The target is the ascorbate-specific PTS system EIIA component from Bacillales: MNRRVLEKQAILLDVTAKDWEHAVRICGEILVKTGKVDPTYVDAMIRNIHELGPYILIAPGVAMPHARPEDGVIQEGISVVVLKEEVAFKPGKEFKVLIGLAALNSESHIDILQKIAEVICKEDSIERLENATGYEEILHLFNEKEE

The starting design is a 77-residue minibinder: NDPESKESRRELKKLMKELREEIKDIEFQKAVFEAELSSEDDDEDEWVIEQLEWQIKFNKLIIEILKKYLKKLEAEQ

A model of the two together, with the target as the first chain:
């Protein structure tokens, strides 16, 4: 993959959130700020969780909020938020890391999903994300090439 | 039998066992989503169907990645 999936402006560390909705909104607003989505996409992310439950938990401690391309995706990209303290959708459904996803089409952007899956599958990577103190480690995890 | 080499083999076997267990768990989760998808009626919300399909696809990607890594570790044994 020649294209970088994550830029440093899309990373926030040591974030305090009141609850899961606040955390998801922060994560989605980064996608707006970096030109990936319209603000309506953020509202759609939150609505999806209210309607469907915590579908966005993709690994222990990791949430990947997203919505449909037609909900306001401008271009593909991700955001990464690491919370200071975990939040919960409900007891037993906690997360400290959010990976916001903007994807234009599941067929044309398989590479971004594969990169996210590769990152979360690496040994100790979730712990490294949760404990990151600088954006450089996060950029390395998301932008490194296949071993 | 070098102690460092023996410890490395133990860690490799432990990692492979953990990977096999994780793959099984994710395969089970994927099968649950597949069963839910096959039980949906024509009247179901299109968004619910799309989310099930997304979950199946993402779990398939994770399984493929973990199996590739497991095969690599098995070759080092």
């Amino acid at each position: 993959m020649n294209r970088r999936v994550l830029e440093k402006q899309a990373i926030l560390l040591d974030v305090t959130a009141k609850d899961w909705e606040h955390a998801v909104r922060i994560c989605g607003e980064i996608l707006v700020k970096t030109g990936k989505v319209d603000p309506t996409y953020v509202d759609a992310m939150i609505r999806n969780i209210h309607e469907l439950g915590p579908y966005i938990l993709i690994a222990p401690g990791v949430a990947m909020p997203h919505a449909r391309p037609e909900d306001g995706v401008i271009q593909e990209g991700i955001s990464v938020v690491v919370l200071k303290e975990e939040v919960a959708f409900k007891p037993g459904k906690e997360f400290k890391v959010l990976i916001g996803l903007a994807a234009l089409n599941s067929e044309s952007h398989i590479d971004i999903l594969q990169k996210i899956a590769e990152v979360i599958c690496k040994e100790d990577s979730i712990e490294r994300l949760e404990n990151a103190t600088g954006y450089e480690e996060i950029l390395h995890l998301f932008n490194e090439k296949e071993e | 039998n070098d102690p460092e080499s023996k410890e490395s083999r133990r860690e490799l076997k432990k990692l492979m066992k953990e990977l096999r267990e994780e793959i099984k768990d994710i395969e089970f989760q994927k099968a649950v989503f597949e069963a839910e998808l096959s039980s949906e009626d024509d009247d179901e919300d299109e968004w619910v169907i799309e989310q099930l399909e997304w979950q199946i696809k993402f779990n398939k990607l994770i399984i493929e990645i973990l199996k590739k890594y497991l095969k690599k570790l098995e070759a080092e044994q």

The binder's second helix lies across a largely hydrophobic target surface that includes L52, Y55, M64, L113, A117 and C121, with charged R68 and E70 near one end. All structures here are predicted, and every verdict on binding is computed from their interfaces rather than measured. Substitutions are always in the binder, and each mutant is compared with the baseline, the best design so far.

## Mutant 1: L61I, E64K

L61 packs against target I110 and L113, while E64 has no steady contact. The mutant is more likely to bind, by the model, and becomes the baseline. The pose shifts: I61 meets target Q114, binder W54 reaches L113, and binder I62 reaches A117 and I120. This added hydrophobic packing may explain the gain.

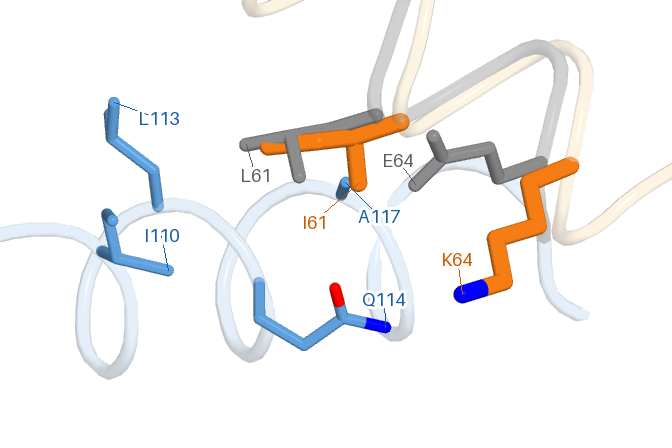
L61I and E64K with target I110, L113, Q114 and A117; old side chains are gray, new ones orange and target residues blue. These views use one predicted model apiece and draw its polar contacts as dashes; only those that persist from model to model count as bonds in the text.

## Mutant 2: Q55M, Y69K

Q55 packs on target Y55 and hydrogen-bonds to its backbone; Y69 grazes target E123. The model rates this pair more likely to bind, so both stay. M55 keeps the packing, K69 hydrogen-bonds to the target's C121 backbone, and binder F33 and E36 now engage target Y55. Either substitution could be responsible.

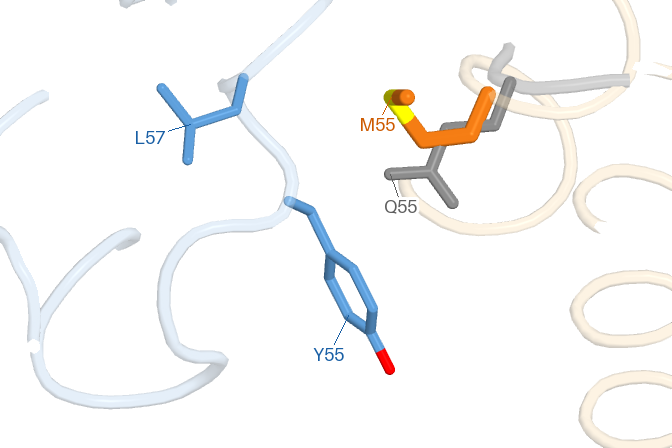
Q55M with target Y55 and L57.

## Mutant 3: W54G, I61V

W54 covers target M64, H66, L101 and L113, and I61 touches L113, Q114 and A117. Binding is predicted to be less likely. G54 hardly reaches L113 and V61 loses it. Shrinking both probably leaves that hydrophobic patch uncovered, and glycine also tends to destabilize helices.

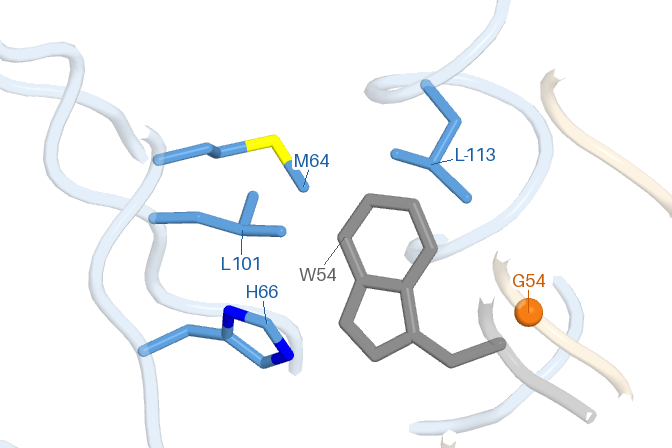
W54G with target M64, H66, L101 and L113.

## Mutant 4: E50K, F58V

E50 forms a salt bridge with target R68, while F58 sits among target I58, M64, L113, I116, A117 and I120. By the model, this mutant is far less likely to bind, and it cannot be placed with confidence. Lysine may repel R68, and valine is probably too short for the hydrophobic pocket.

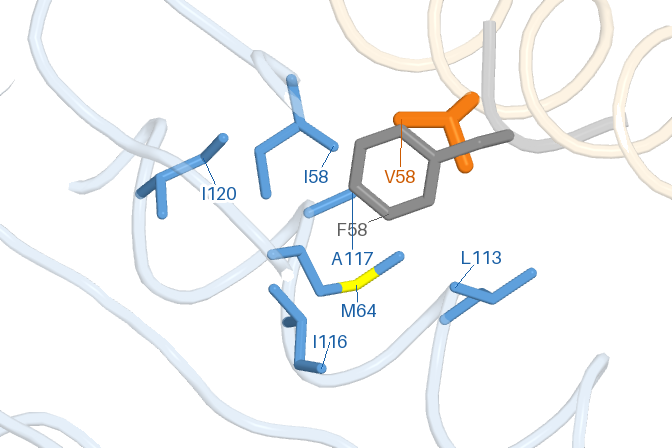
F58V with target I58, M64, L113, I116, A117 and I120.

## Mutant 5: W47L, L52I

W47 packs on target N48, L52 and R68 and hydrogen-bonds to E51; binder L52 touches target Y55. The predicted chance of binding hardly moves, and the baseline stands. L47 retains only R68 and I52 just brushes Y55, so the lost contacts seem dispensable, or are offset by binder Q51 meeting Y55.

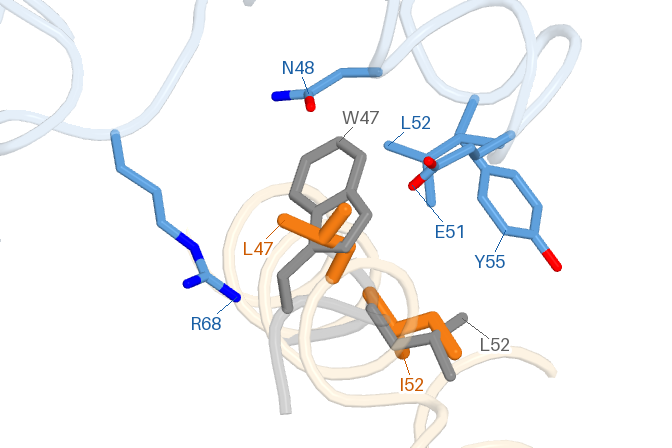
W47L and L52I with target N48, E51, L52, Y55 and R68.

## Mutant 6: F33L, L52K

Binder F33 and L52 both rest on target Y55. The mutant is about as likely to bind, by the model, and is not kept. Both replacements still pack there, suggesting that leucine or lysine's aliphatic stem is enough.

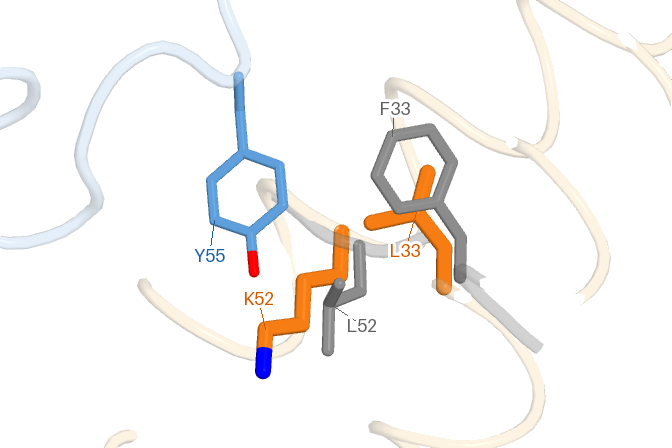
F33L and L52K with target Y55.

## Mutant 7: Q51L, I65R

Q51 touches target L52 and hydrogen-bonds to H66; I65 packs on target A117, E118 and C121. The model finds binding less likely. L51 trades its hydrogen bond for wider packing, and R65 adds a salt bridge to target E146. Elsewhere, binder E36 loses target Y55 and binder W54 loses M64, which may outweigh the additions.

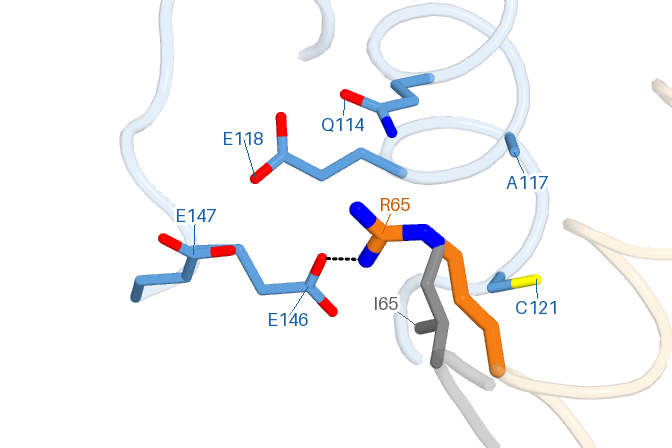
I65R with target Q114, A117, E118, C121, E146 and E147.

## Mutant 8: L15K, L70I

Neither leucine contacts the target steadily. This mutant is more likely to bind, by the model, and takes over as baseline. K15 only skims target E123 and I70 has no steady partner. Any benefit is probably indirect: binder Q51 now hydrogen-bonds to target Y55 and W54 reaches A103, though other contacts disappear.

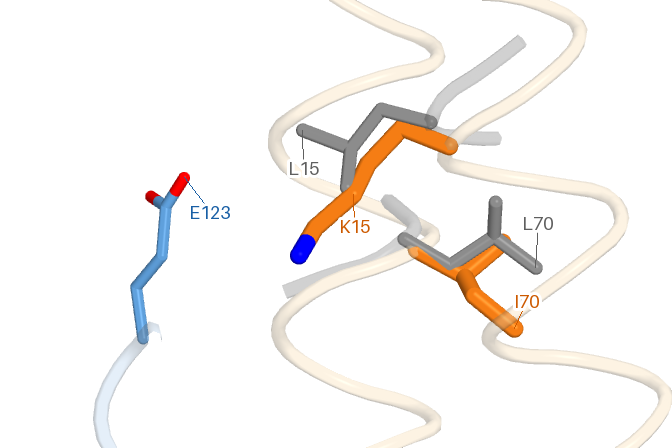
L15K and L70I with target E123.

## Mutant 9: E50Y, F58L

E50 lies against target R68, close to the like-charged E70, and F58 fills its hydrophobic pocket. The predicted likelihood of binding falls. Y50 packs on target R68 and P69, but L58 keeps only target I58 and L113. An underfilled pocket is a plausible cause, though losing the charge at 50 may contribute.

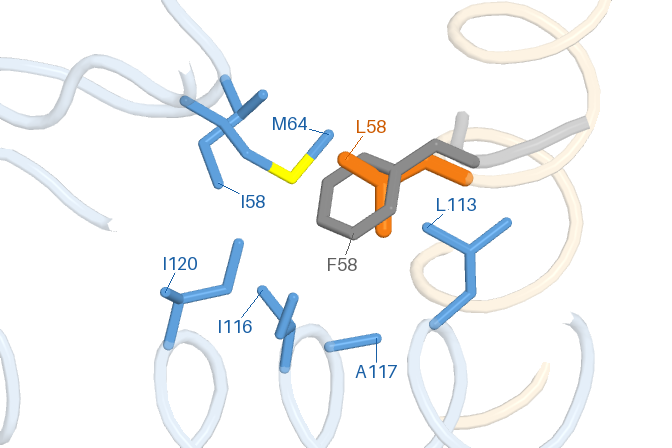
F58L with target I58, M64, L113, I116, A117 and I120.

## Mutant 10: F33L, K69R

F33 touches target Y55; K69 packs on target C121, hydrogen-bonds to its backbone and pairs with E146. The result is less likely to bind, by the model. Both replacements keep these contacts, leaving the drop largely unexplained. F33L was tolerated in mutant 6, so suspicion falls on arginine.

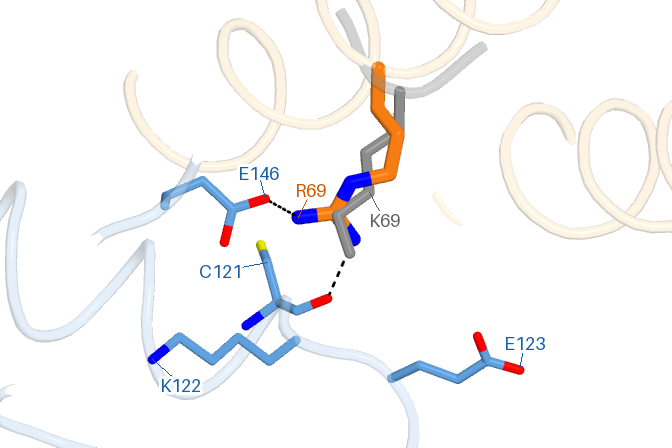
K69R with target C121, K122, E123 and E146.

## Mutant 11: W47Y, K69V

W47 packs on target N48, E51, L52 and R68, while K69 holds target C121 and E146. The model makes binding far less likely. Y47 hydrogen-bonds to target N48 and D71, but V69 has no steady contact, and binder F33 and Q51 lose their packing on target Y55. Valine's lack of reach and charge probably matters.

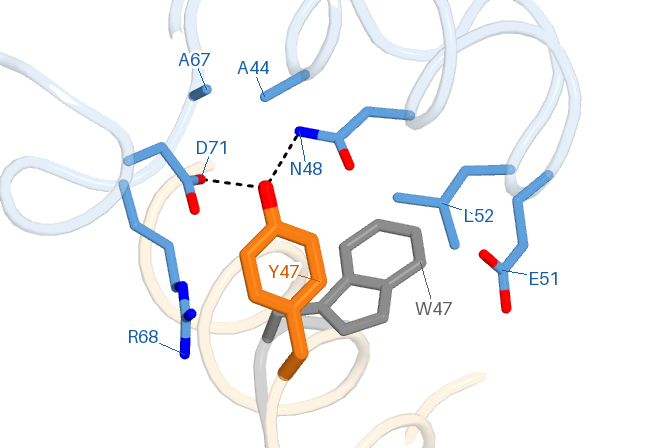
W47Y with target A44, N48, E51, L52, A67, R68 and D71.

## Mutant 12: I61L, K69S

I61 touches target L113, Q114 and A117, and K69 engages target C121 and E146. This pair is far less likely to bind, by the model. L61 loses A117 and S69 loses both partners. A second large drop with a short, uncharged residue at 69 implicates that position, although neither mutant isolates it.

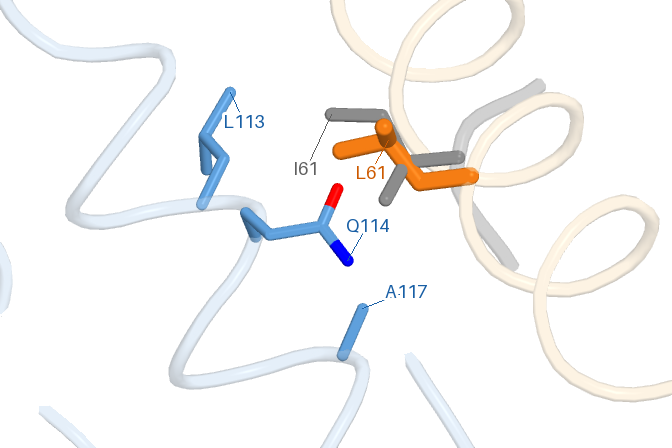
I61L with target L113, Q114 and A117.

## Mutant 13: V32Y, W54L

V32 has no steady target contact; W54 packs on target L101, A103, H109 and L113. Binding becomes more likely, by the model, and both substitutions are carried forward. L54 sits on target H66 and L113, while Y32 stays off the interface. Leucine may fit more comfortably than tryptophan while still covering L113, but Y32 could help indirectly.

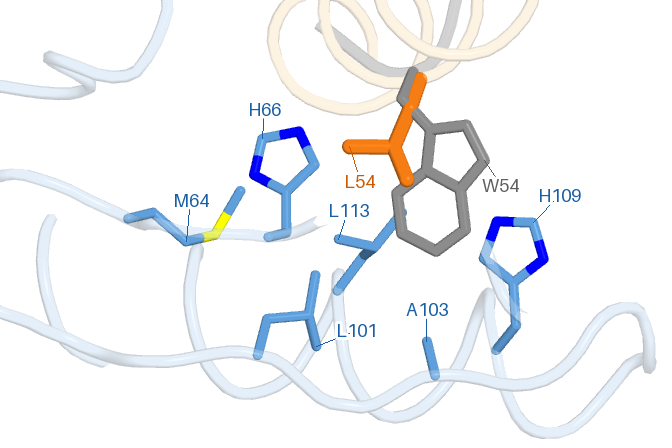
W54L with target M64, H66, L101, A103, H109 and L113.

## Mutant 14: F58M, K72E

F58 occupies the pocket, and K72 grazes target E147. The model sees binding as about equally likely, so the baseline holds. E72 has no steady contact, while M58 keeps target I58, L113, I116 and A117. Methionine's long, flexible chain apparently replaces the ring adequately.

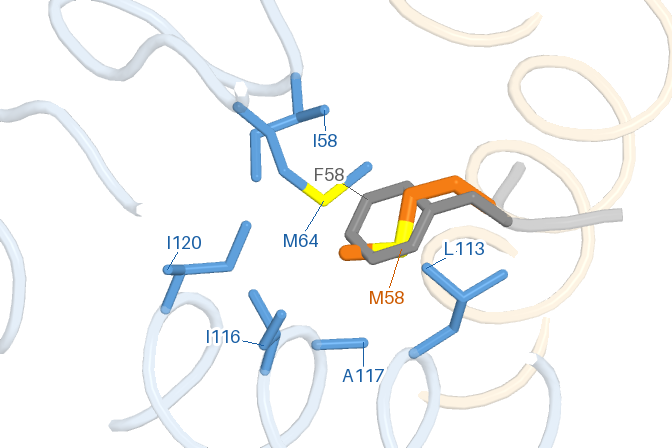
F58M with target I58, M64, L113, I116, A117 and I120.

## Mutant 15: W47Q, I61S

W47 lies on target N48, E51, L52 and R68, and I61 on target L113, Q114 and A117. The mutant is less likely to bind, by the model. Q47 keeps R68 and hydrogen-bonds to target R47, while S61 scarcely reaches Q114 and A117. Since position 47 tolerated leucine, the small polar serine is the likelier cause.

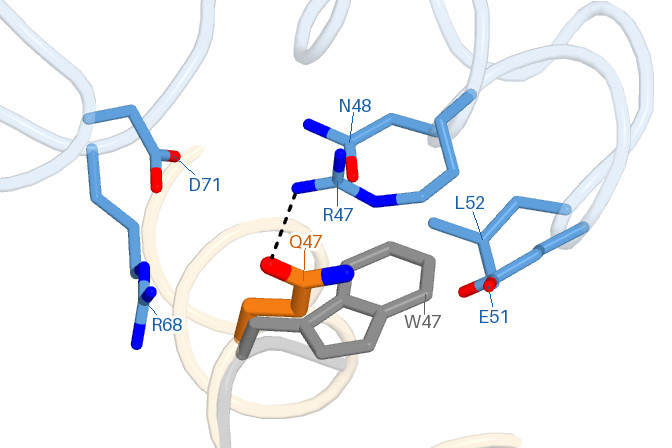
W47Q with target R47, N48, E51, L52, R68 and D71.

## Mutant 16: E11R, Q51L

E11 has no steady contact; Q51 packs on target L52, Y55 and A67 and hydrogen-bonds to Y55 and H66. The predicted likelihood of binding is essentially unchanged, and neither is kept. R11 stays clear of the target, and L51 adds packing on target N48, perhaps offsetting the lost hydrogen bonds. This points to I65R as the liability in mutant 7.

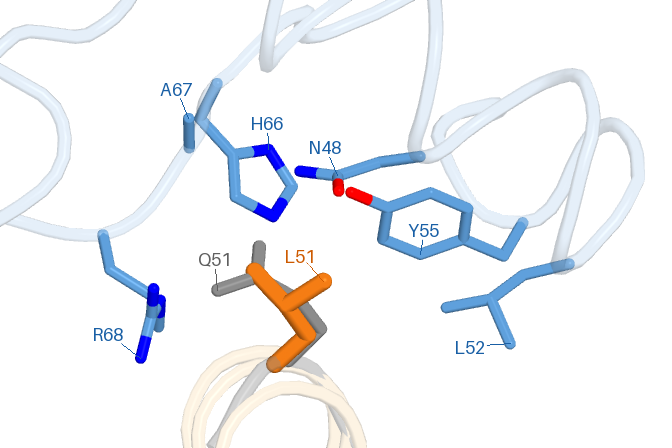
Q51L with target N48, L52, Y55, H66, A67 and R68.

## What the target wants

The best design is mutant 13, which carries L15K, V32Y, W54L, Q55M, L61I, E64K, Y69K and L70I. By the model it is far more likely to bind than the start, and its predicted interface is confident.

Its sequence is: NDPESKESRRELKKKMKELREEIKDIEFQKAYFEAELSSEDDDEDEWVIEQLELMIKFNKIIIKILKKKIKKLEAEQ

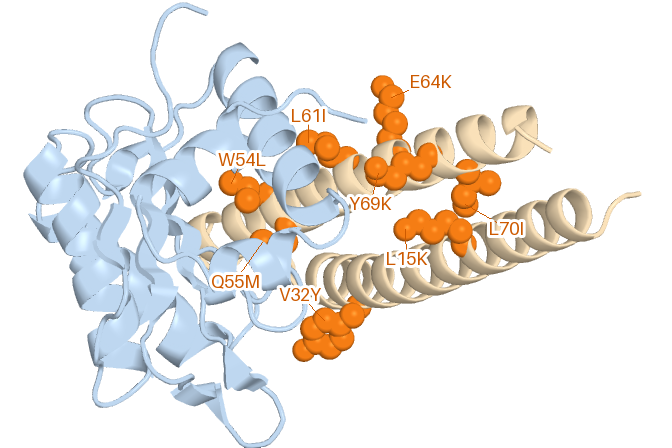
The final complex, with the target pale blue, the binder pale orange and side chains that differ from the start as orange spheres.

Because substitutions came in pairs, individual preferences are inferences. The predictions favor a hydrophobic stripe along the binder's second helix: phenylalanine or methionine at 58 in the pocket around target I58 and I116, leucine at 54 and isoleucine at 61 over target L113, and isoleucines at 62 and 65 over target A117. They also favor lysine at 69, reaching target C121 and E146. At the other end, M55 rests on target Y55 and E50 pairs with target R68, while binder positions 33, 47, 51 and 52 tolerate some change.

The predictions argue against glycine at 54, valine or leucine at 58, small residues at 61, arginine at 65 or 69 and, especially, short uncharged residues at 69.